# Side-chain swaps in a minibinder against a CBS domain-containing protein

The surface covered by this 74-residue minibinder is a largely helical face of its target, a CBS domain-containing protein from Actinomycetes. Valines, alanines and an isoleucine form a nonpolar patch, bordered by a histidine, aspartates and arginines. Nothing here has been assayed: both the structures and the effects on binding are computed.

Target sequence: MTTTEAVMHPDVAFISVRDTMADAARRMHQLDIGALPICDGEGHPVGIVTDRDIVVKVVALGENPATTTAGELAQGDALVTLDVGVDIEDALAVMEQHQIRRLPVTEQGRLVGIITEADLARRLPDQTVGEFVDAICAQHLPTAPADEL

Starting binder sequence: SPARYREVKLLYMIIENEKLYKILSKKFAENYGELLLDENGEHKDFPEDDEEALAELAEVLEEVFEEAGIDPDQ

The two are predicted to dock like this:
Amino acid sequence: MTTTEAVMHPDVAFISVRDTMADAARRMHQLDIGALPICDGEGHPVGIVTDRDIVVKVVALGENPATTTAGELAQGDALVTLDVGVDIEDALAVMEQHQIRRLPVTEQGRLVGIITEADLARRLPDQTVGEFVDAICAQHLPTAPADEL
Amino acid sequence: SPARYREVKLLYMIIENEKLYKILSKKFAENYGELLLDENGEHKDFPEDDEEALAELAEVLEEVFEEAGIDPDQ
Repeated sequence: MTTTEAVMHPDVAFISVRDTMADAARRMHQLDIGALPICDGEGHPVGIVTDRDIVVKVVALGENPATTTAGELAQGDALVTLDVGVDIEDALAVMEQHQIRRLPVTEQGRLVGIITEADLARRLPDQTVGEFVDAICAQHLPTAPADEL
Repeated sequence: SPARYREVKLLYMIIENEKLYKILSKKFAENYGELLLDENGEHKDFPEDDEEALAELAEVLEEVFEEAGIDPDQ
């Protein structure tokens, strides 16, 4: 049985709720990544911001990225996360149900990693003798693969 | 991926340069409906798995540099 801890990217970069969208863009550029989890002062993930969010939700609305904070973008939306001990099949179901491509992984509420849909797809053929391959093939149309197993 | 690196690079350069930022802001103001609204007049959703919508945004970023006369690869 493979858990989220086994497939996640540990040592995940993040920003605080107090960081600005300009800070986020700088961090994304420095790290060559397009998404950053947003954490509160206790290390709890409260949101995710992407480079496209900065374009669509800040610049396109005439807002100033130098003063718009990550906390402002994180307001109102409940962030879906999963614990490090959750089974990989449950993680797939959560991502499919919520239509998300990046899933923060937590331990006692603190951010410890992140899983992408690609990470899960790469591991599923190695983890099964047929079962997960069938589930992936049946659900590869425009959404992420998902199965109760 | 090279395409993702370029998009992030272009965005960062635009945000850090007032001339580029104003051009991008103006493009949204002039093309708001085309870039941000769907056929029903509601705001488009730009999910990461909608490659066509993402390509449209990336093309807008490239156009900012062209209009400014700045080569982002210099």

Each variant carries one swap and is compared with the parent, the best design up to that point.

## 1. K9A

The prediction for K9A is that binding is sharply down. In the parent, Lys9 of binder helix 1 lies against the target's His29, whereas the alanine variant cannot be placed reliably on the target. The long aliphatic stem of lysine probably supplies packing that a methyl group cannot. Lys9 stays.

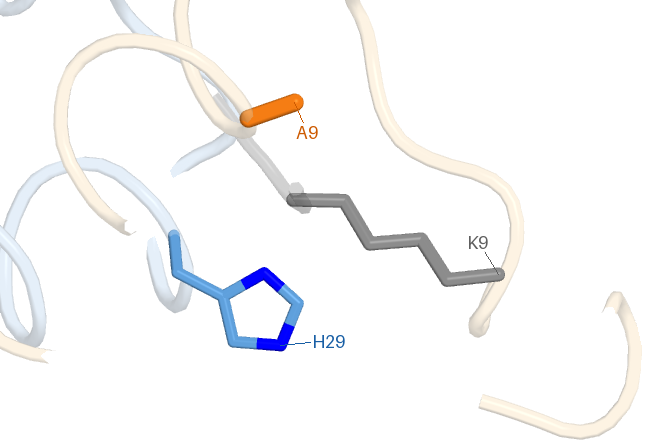
K9A laid onto the parent's pose, with the old side chain gray, the new one orange and target His29 blue. These views use one predicted model apiece and draw its polar contacts as dashes; the text counts only contacts that most of the models share.

## 2. L36Y

L36Y is predicted to make the binder hold the target far less well. Leu36, in helix 2, only grazes the target's Val56 and Ala60, yet with tyrosine no dependable binding mode emerges. A light contact need not mean spare room, and the rigid ring may not fit here. The parent is kept.

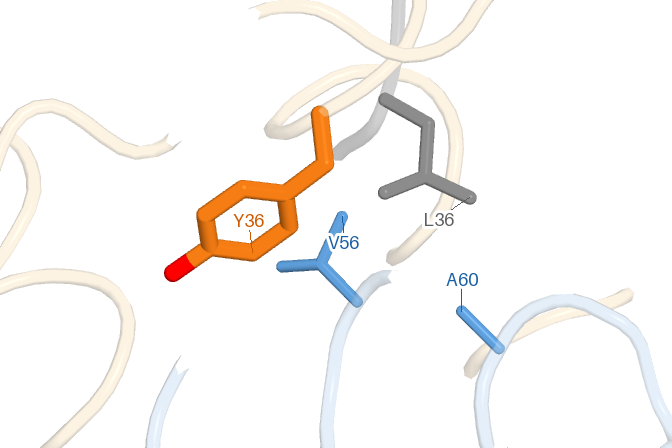
L36Y superposed on the parent's pose, beside target Val56 and Ala60.

## 3. Y12W

In the modelled complex, the Y12W variant binds much less favorably than the parent. Tyr12 of helix 1 rests against the target's Ala25, Arg26 and His29, and tryptophan leaves the binder's placement uncertain. The larger indole is plausibly the wrong shape for this site, so tyrosine remains.

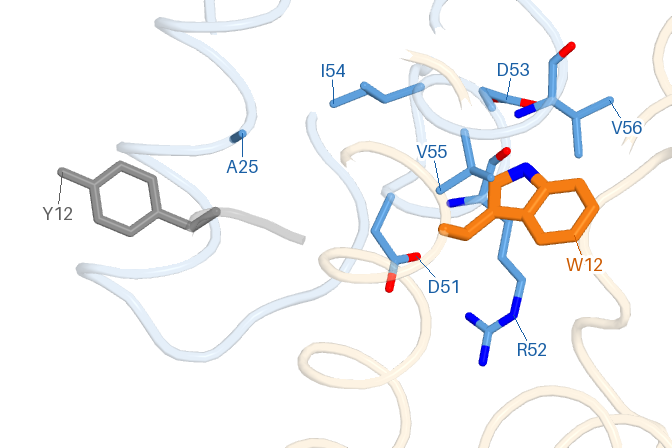
Y12W in the parent's pose, with target Ala25 and the stretch from Asp51 to Val56.

## 4. E48W

The model suggests that E48W severely hinders recognition of the target. Glu48, in a binder loop, forms a salt bridge with the target's Arg102, and the variant has no convincing docked arrangement. Either the lost charge or the added bulk beside a polar surface could be responsible. The swap is dropped.

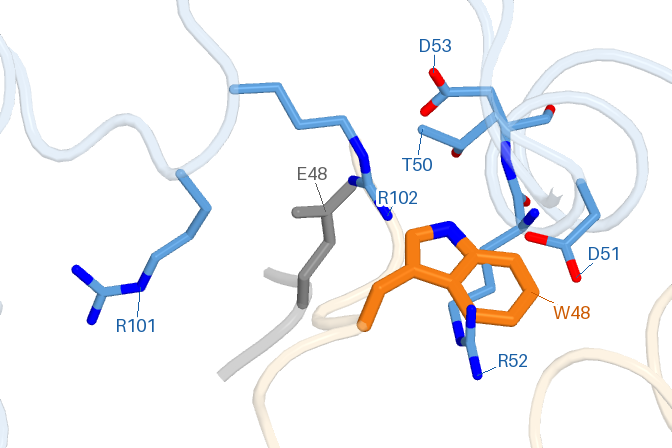
E48W overlaid on the parent's pose, near target Asp51, Arg52, Arg101 and Arg102.

## 5. E7L

I read E7L as a large loss for predicted binding. Glu7 of helix 1 lies close to the like-charged Asp51 of the target, but it also leans on the target's Arg52 and pairs with its charge. With leucine, the complex is no longer well defined. Removing the repulsion apparently does not make up for placing a nonpolar group among charged ones, and Glu7 is retained.

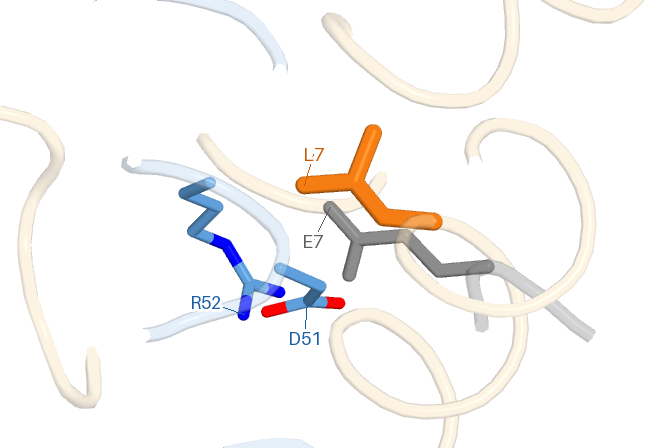
E7L laid onto the parent's pose, with target Asp51 and Arg52.

## 6. S25L

For S25L, computed binding falls steeply. Ser25 of helix 2 makes only glancing contact with the target's Val59. Leucine might seem a natural partner for valine, but the variant finds no reliable position, perhaps because the gap admits only a small residue. Serine stays.

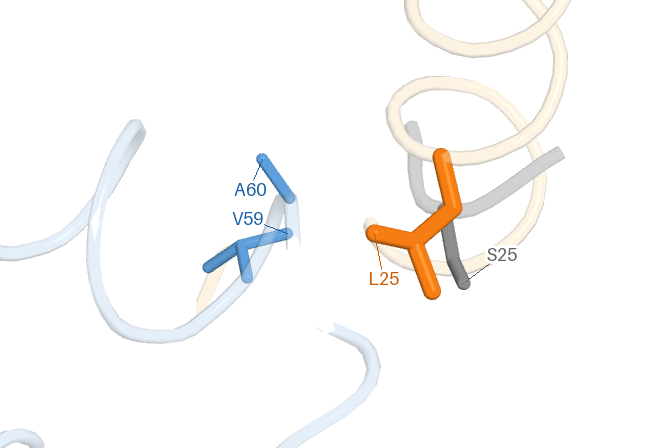
S25L in the parent's pose, next to target Val59 and Ala60.

## 7. D49K

D49K is expected to make the design bind far worse. The binder's loop residue Asp49 lies against the target's Arg101 in a salt bridge, and the lysine variant cannot be docked with any certainty. Reversing the charge presumably turns attraction into repulsion. The starting design remains the parent.

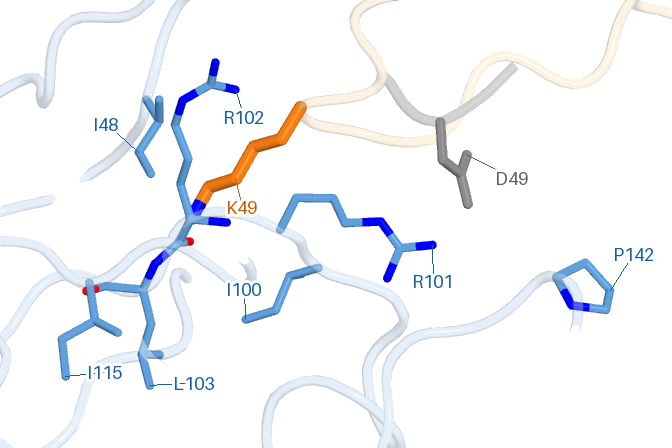
D49K superposed on the parent's pose, with target residues including Ile100, Arg101 and Arg102.

## 8. Y5S

In simulations of the complex, the Y5S variant is predicted to bind more favorably than the parent. Tyr5 of helix 1 presses against the target's Asp32, whereas serine forms a hydrogen bond with it, and the binder shifts on the target. A short hydroxyl-bearing side chain seems to suit this carboxylate better than a bulky ring does. Y5S is carried forward.

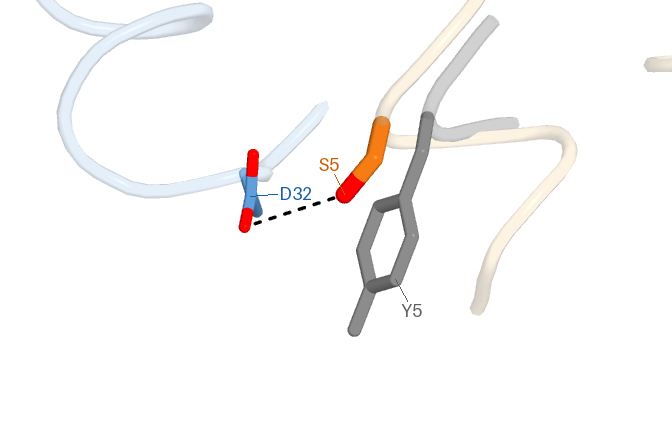
Y5S beside target Asp32.

## 9. E7S

According to the model, E7S has little effect on recognition. In the repositioned parent, Glu7 lies against the target's Asp51 and no longer pairs with Arg52, and serine scarcely reaches Asp51. Lost packing and relieved repulsion may cancel. Together with E7L, this hints that polarity matters more than charge here, although the parents differ. Glu7 is kept.

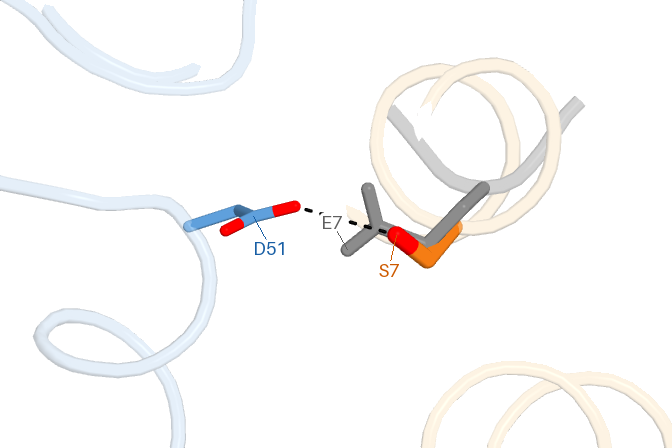
E7S beside target Asp51.

## 10. Y12H

Y12H amounts to a loss for predicted binding. Histidine keeps the tyrosine's contacts with the target's Arg26 and His29 but gives up Ala25, and the binder moves. Its Ile15 gains target Ala25 and Ile54, while its Leu11 leaves Val55. Binder Tyr21 trades packing on Val59 and a hydrogen bond to the Glu63 backbone for a bond to Asn64. Since both a larger and a smaller ring fare worse, tyrosine appears well matched to the site, and it stays.

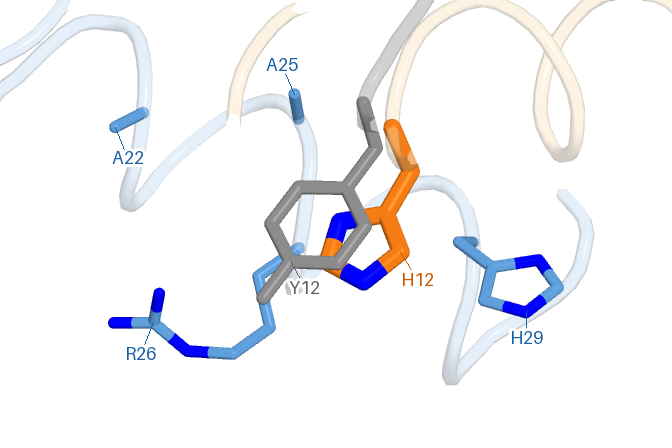
Y12H with target Ala22, Ala25, Arg26 and His29.

## 11. F28W

The computed call for F28W is that binding is far down. Phe28 of helix 2 sits on the target's Val55, Val59 and Ala60. Tryptophan exchanges Val59 for Val56, and binder Leu57 also comes to touch Val55. These modest changes do not explain so large a loss, though the bigger ring may introduce strain. Phenylalanine is retained.

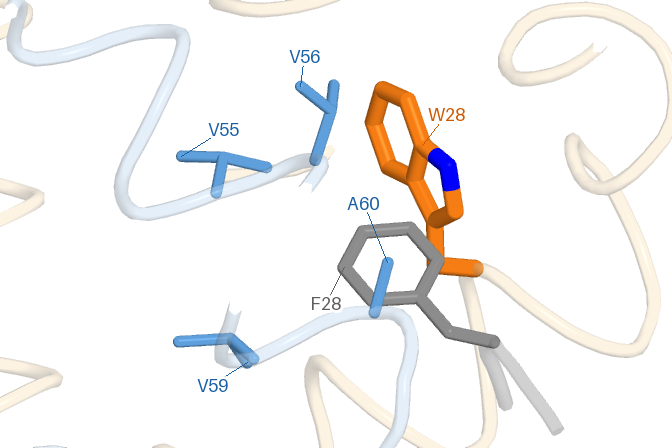
F28W among target Val55, Val56, Val59 and Ala60.

## 12. L54Y

L54Y is predicted to make the design bind better. In the parent, Leu54 of helix 3 has no lasting contact with the target, but tyrosine reaches the target's Asp51, lying against it and forming a hydrogen bond. Binder Arg4 meanwhile gives up Gly34 and its salt bridge with Asp51, and bonds to the backbone of Asp32. The gain probably comes from a hydroxyl held far enough out to meet the carboxylate. Y5S/L54Y becomes the parent.

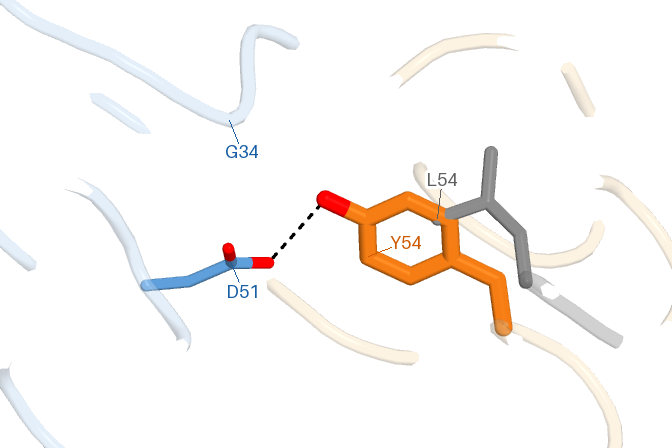
L54Y with target Gly34 and Asp51.

## 13. S5D

As modelled, the S5D variant binds far less favorably than the parent. The hydrogen bond from Ser5 to the target's Asp32 disappears, and aspartate finds no steady partner, most likely because the carboxylates repel. As the binder shifts, its Ile15 replaces its Leu11 on target Ile54, and its Tyr21 bonds to Asn64 instead of the backbone of Val58 and Glu63. Ser5 stays.

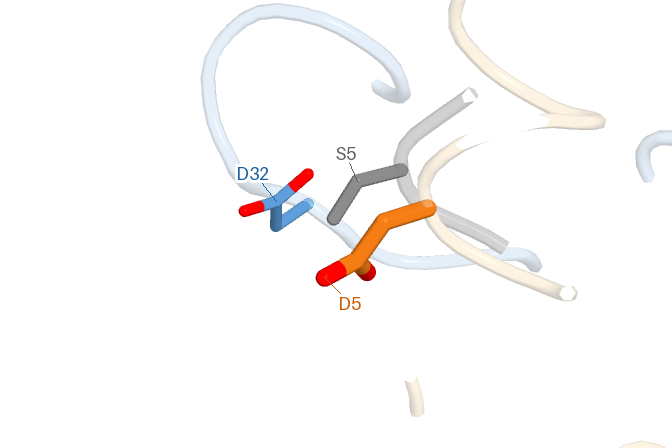
S5D beside target Asp32.

## 14. V8A

The model indicates that V8A greatly hinders recognition. Val8 of helix 1 nestles against the target's Met28 and His29, and with alanine no trustworthy complex is obtained. The branched side chain probably fills a space that alanine leaves open. The swap is not adopted.

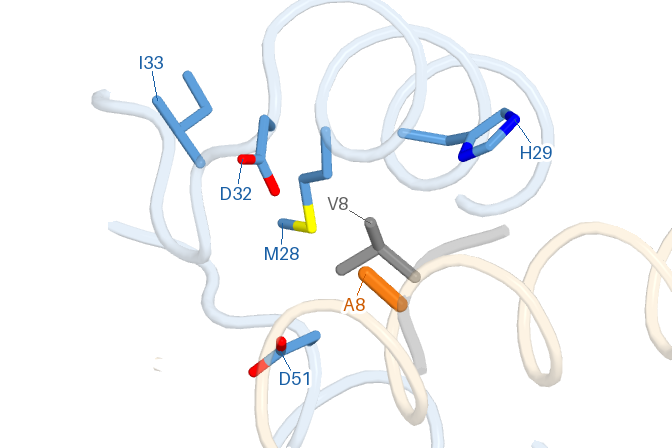
V8A with target Met28, His29, Asp32, Ile33 and Asp51.

## 15. H43F

I take H43F to be essentially neutral for predicted binding. His43, in a binder loop, touches the target's Val56. Phenylalanine keeps that contact and adds the target's Lys57, while binder Tyr32 loses its contact with target Ala60. The changes may offset each other, and the parent is unchanged.

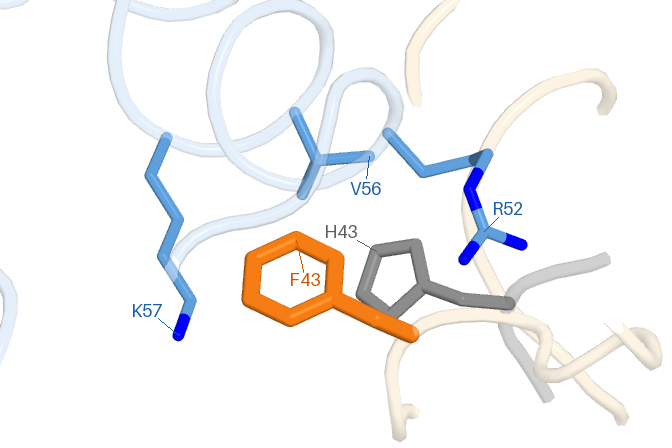
H43F near target Arg52, Val56 and Lys57.

## 16. K44D

With K44D, predicted binding is down. Lys44, in the same loop, merely brushes the target's Arg52, and aspartate makes no persistent contact. The binder nevertheless moves: its Leu57 gains target Val55, but its His43 leaves Val56, and its Tyr21 and Tyr54 lose hydrogen bonds to the Val58 backbone and Asp51, respectively. The cost seems indirect, possibly through an altered loop shape. Lys44 remains.

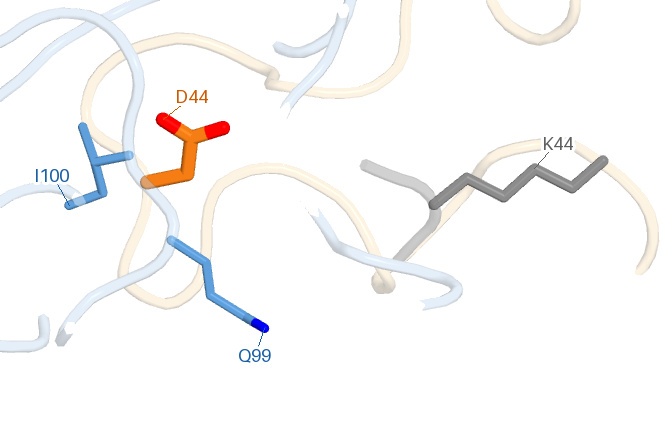
K44D, with the parent laid onto the new pose, near target Gln99 and Ile100.

## 17. L24A

L24A is expected to make the design bind the target better. Leu24 of helix 2 lies on the target's Val59, which alanine hardly reaches. Binder Phe28 also loses Val59, but binder Ser25 gains a hydrogen bond to the backbone of target Gly62. Trimming the side chain may let the helix settle where that bond can form. Y5S/L24A/L54Y is the new parent.

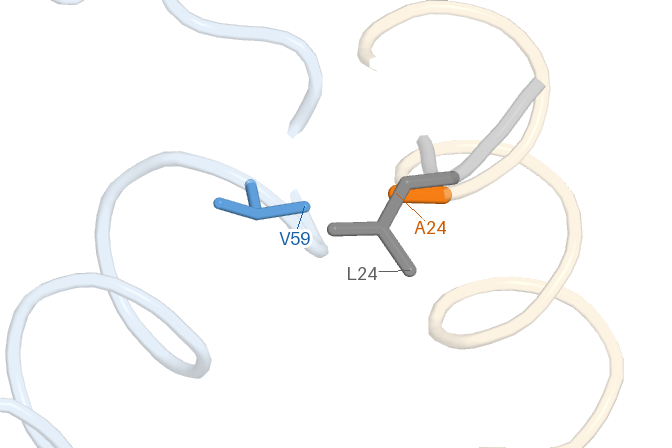
L24A beside target Val59.

## 18. L35E

In the simulated complex, the L35E variant is predicted to bind less favorably than the parent. Neither residue at this helix 2 position contacts the target consistently, yet the binder changes position. Its Arg4 leaves target Asp32 and Ile33 for Gly34 and a salt bridge with Asp51, and its Val8 also meets Asp51. Direct contacts offer no explanation, though the new charge may disturb the binder's own packing. Leu35 is kept.

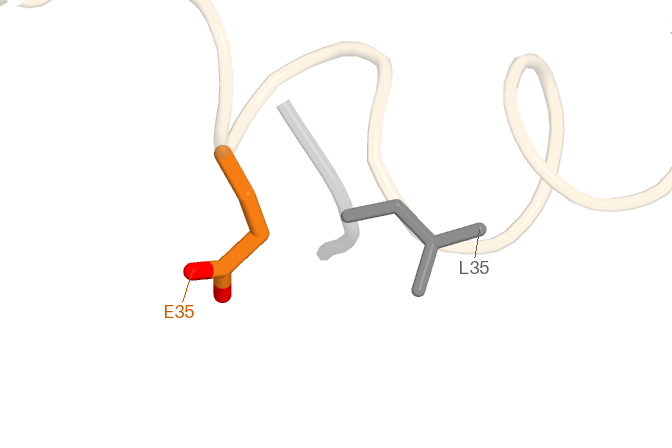
L35E, with the parent laid onto the new pose and no target residue near enough to draw.

## 19. R4H

The model suggests that R4H leaves recognition about the same. Arg4 of helix 1 forms a salt bridge with the target's Asp32, bonds to its backbone and lies against Ile33. Histidine keeps only the Ile33 contact, while binder Val8 gains target Asp51 and loses His29. The arginine's polar contacts may be worth little on balance, perhaps because water competes for them. The parent stands.

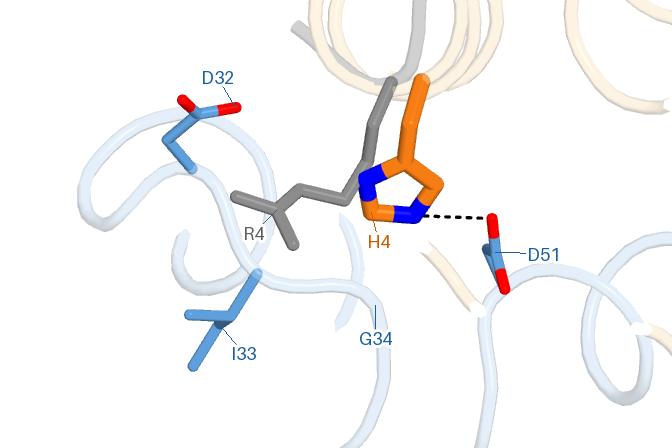
R4H with target Asp32, Ile33, Gly34 and Asp51.

## The resulting design and what the target favors

The best design overall is Y5S/L24A/L54Y. It is predicted to bind far better than the starting design, and its interface is modelled with confidence.

Final binder sequence: SPARSREVKLLYMIIENEKLYKIASKKFAENYGELLLDENGEHKDFPEDDEEAYAELAEVLEEVFEEAGIDPDQ

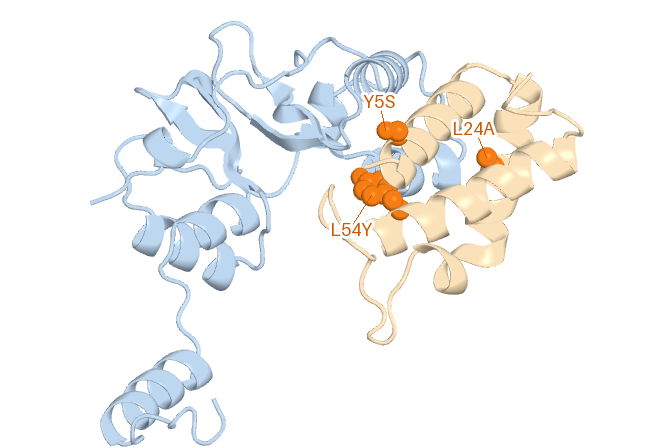
The whole final complex, with the target pale blue, the binder pale orange and the side chains changed by Y5S/L24A/L54Y as orange spheres.

The predictions favor a binder whose first helix fits closely against the target from Ala25 to His29, using a branched Val8, a long Lys9 and the ring of Tyr12. Binder Phe28 and Leu36 cover the nonpolar patch around target Val55, Val56 and Ala60. Binder Leu11, Ile15 and Tyr21 extend this packing, and Tyr21 also bonds to the target backbone, although none of these three is varied here. In helix 2, small residues are preferred at positions 24 and 25, where Ser25 bonds to the backbone of target Val59 and Gly62.

At the target's aspartates, the predictions favor neutral hydroxyl donors of suitable reach: a short Ser5 for Asp32 and a long Tyr54 for Asp51. Acidic residues at binder positions 48 and 49 fare better than the alternatives tried, but that evidence comes from the starting pose. In the final complex, Glu48 bonds to the backbone of target Gly34 and Ala35, and Asp49 is no longer among the contacts. Binder positions 4, 7 and 43 are more tolerant, accepting histidine, serine and phenylalanine, respectively, with little predicted change.

The changes to avoid, as far as the predictions go, are truncation to alanine at binder position 8 or 9, a larger or smaller ring at 12, added bulk at 25, 28 or 36, and leucine at 7. Negative charge is disfavored at position 5, opposite target Asp32, and also at 35 and 44, where a residue with little or no direct contact can still move the whole binder.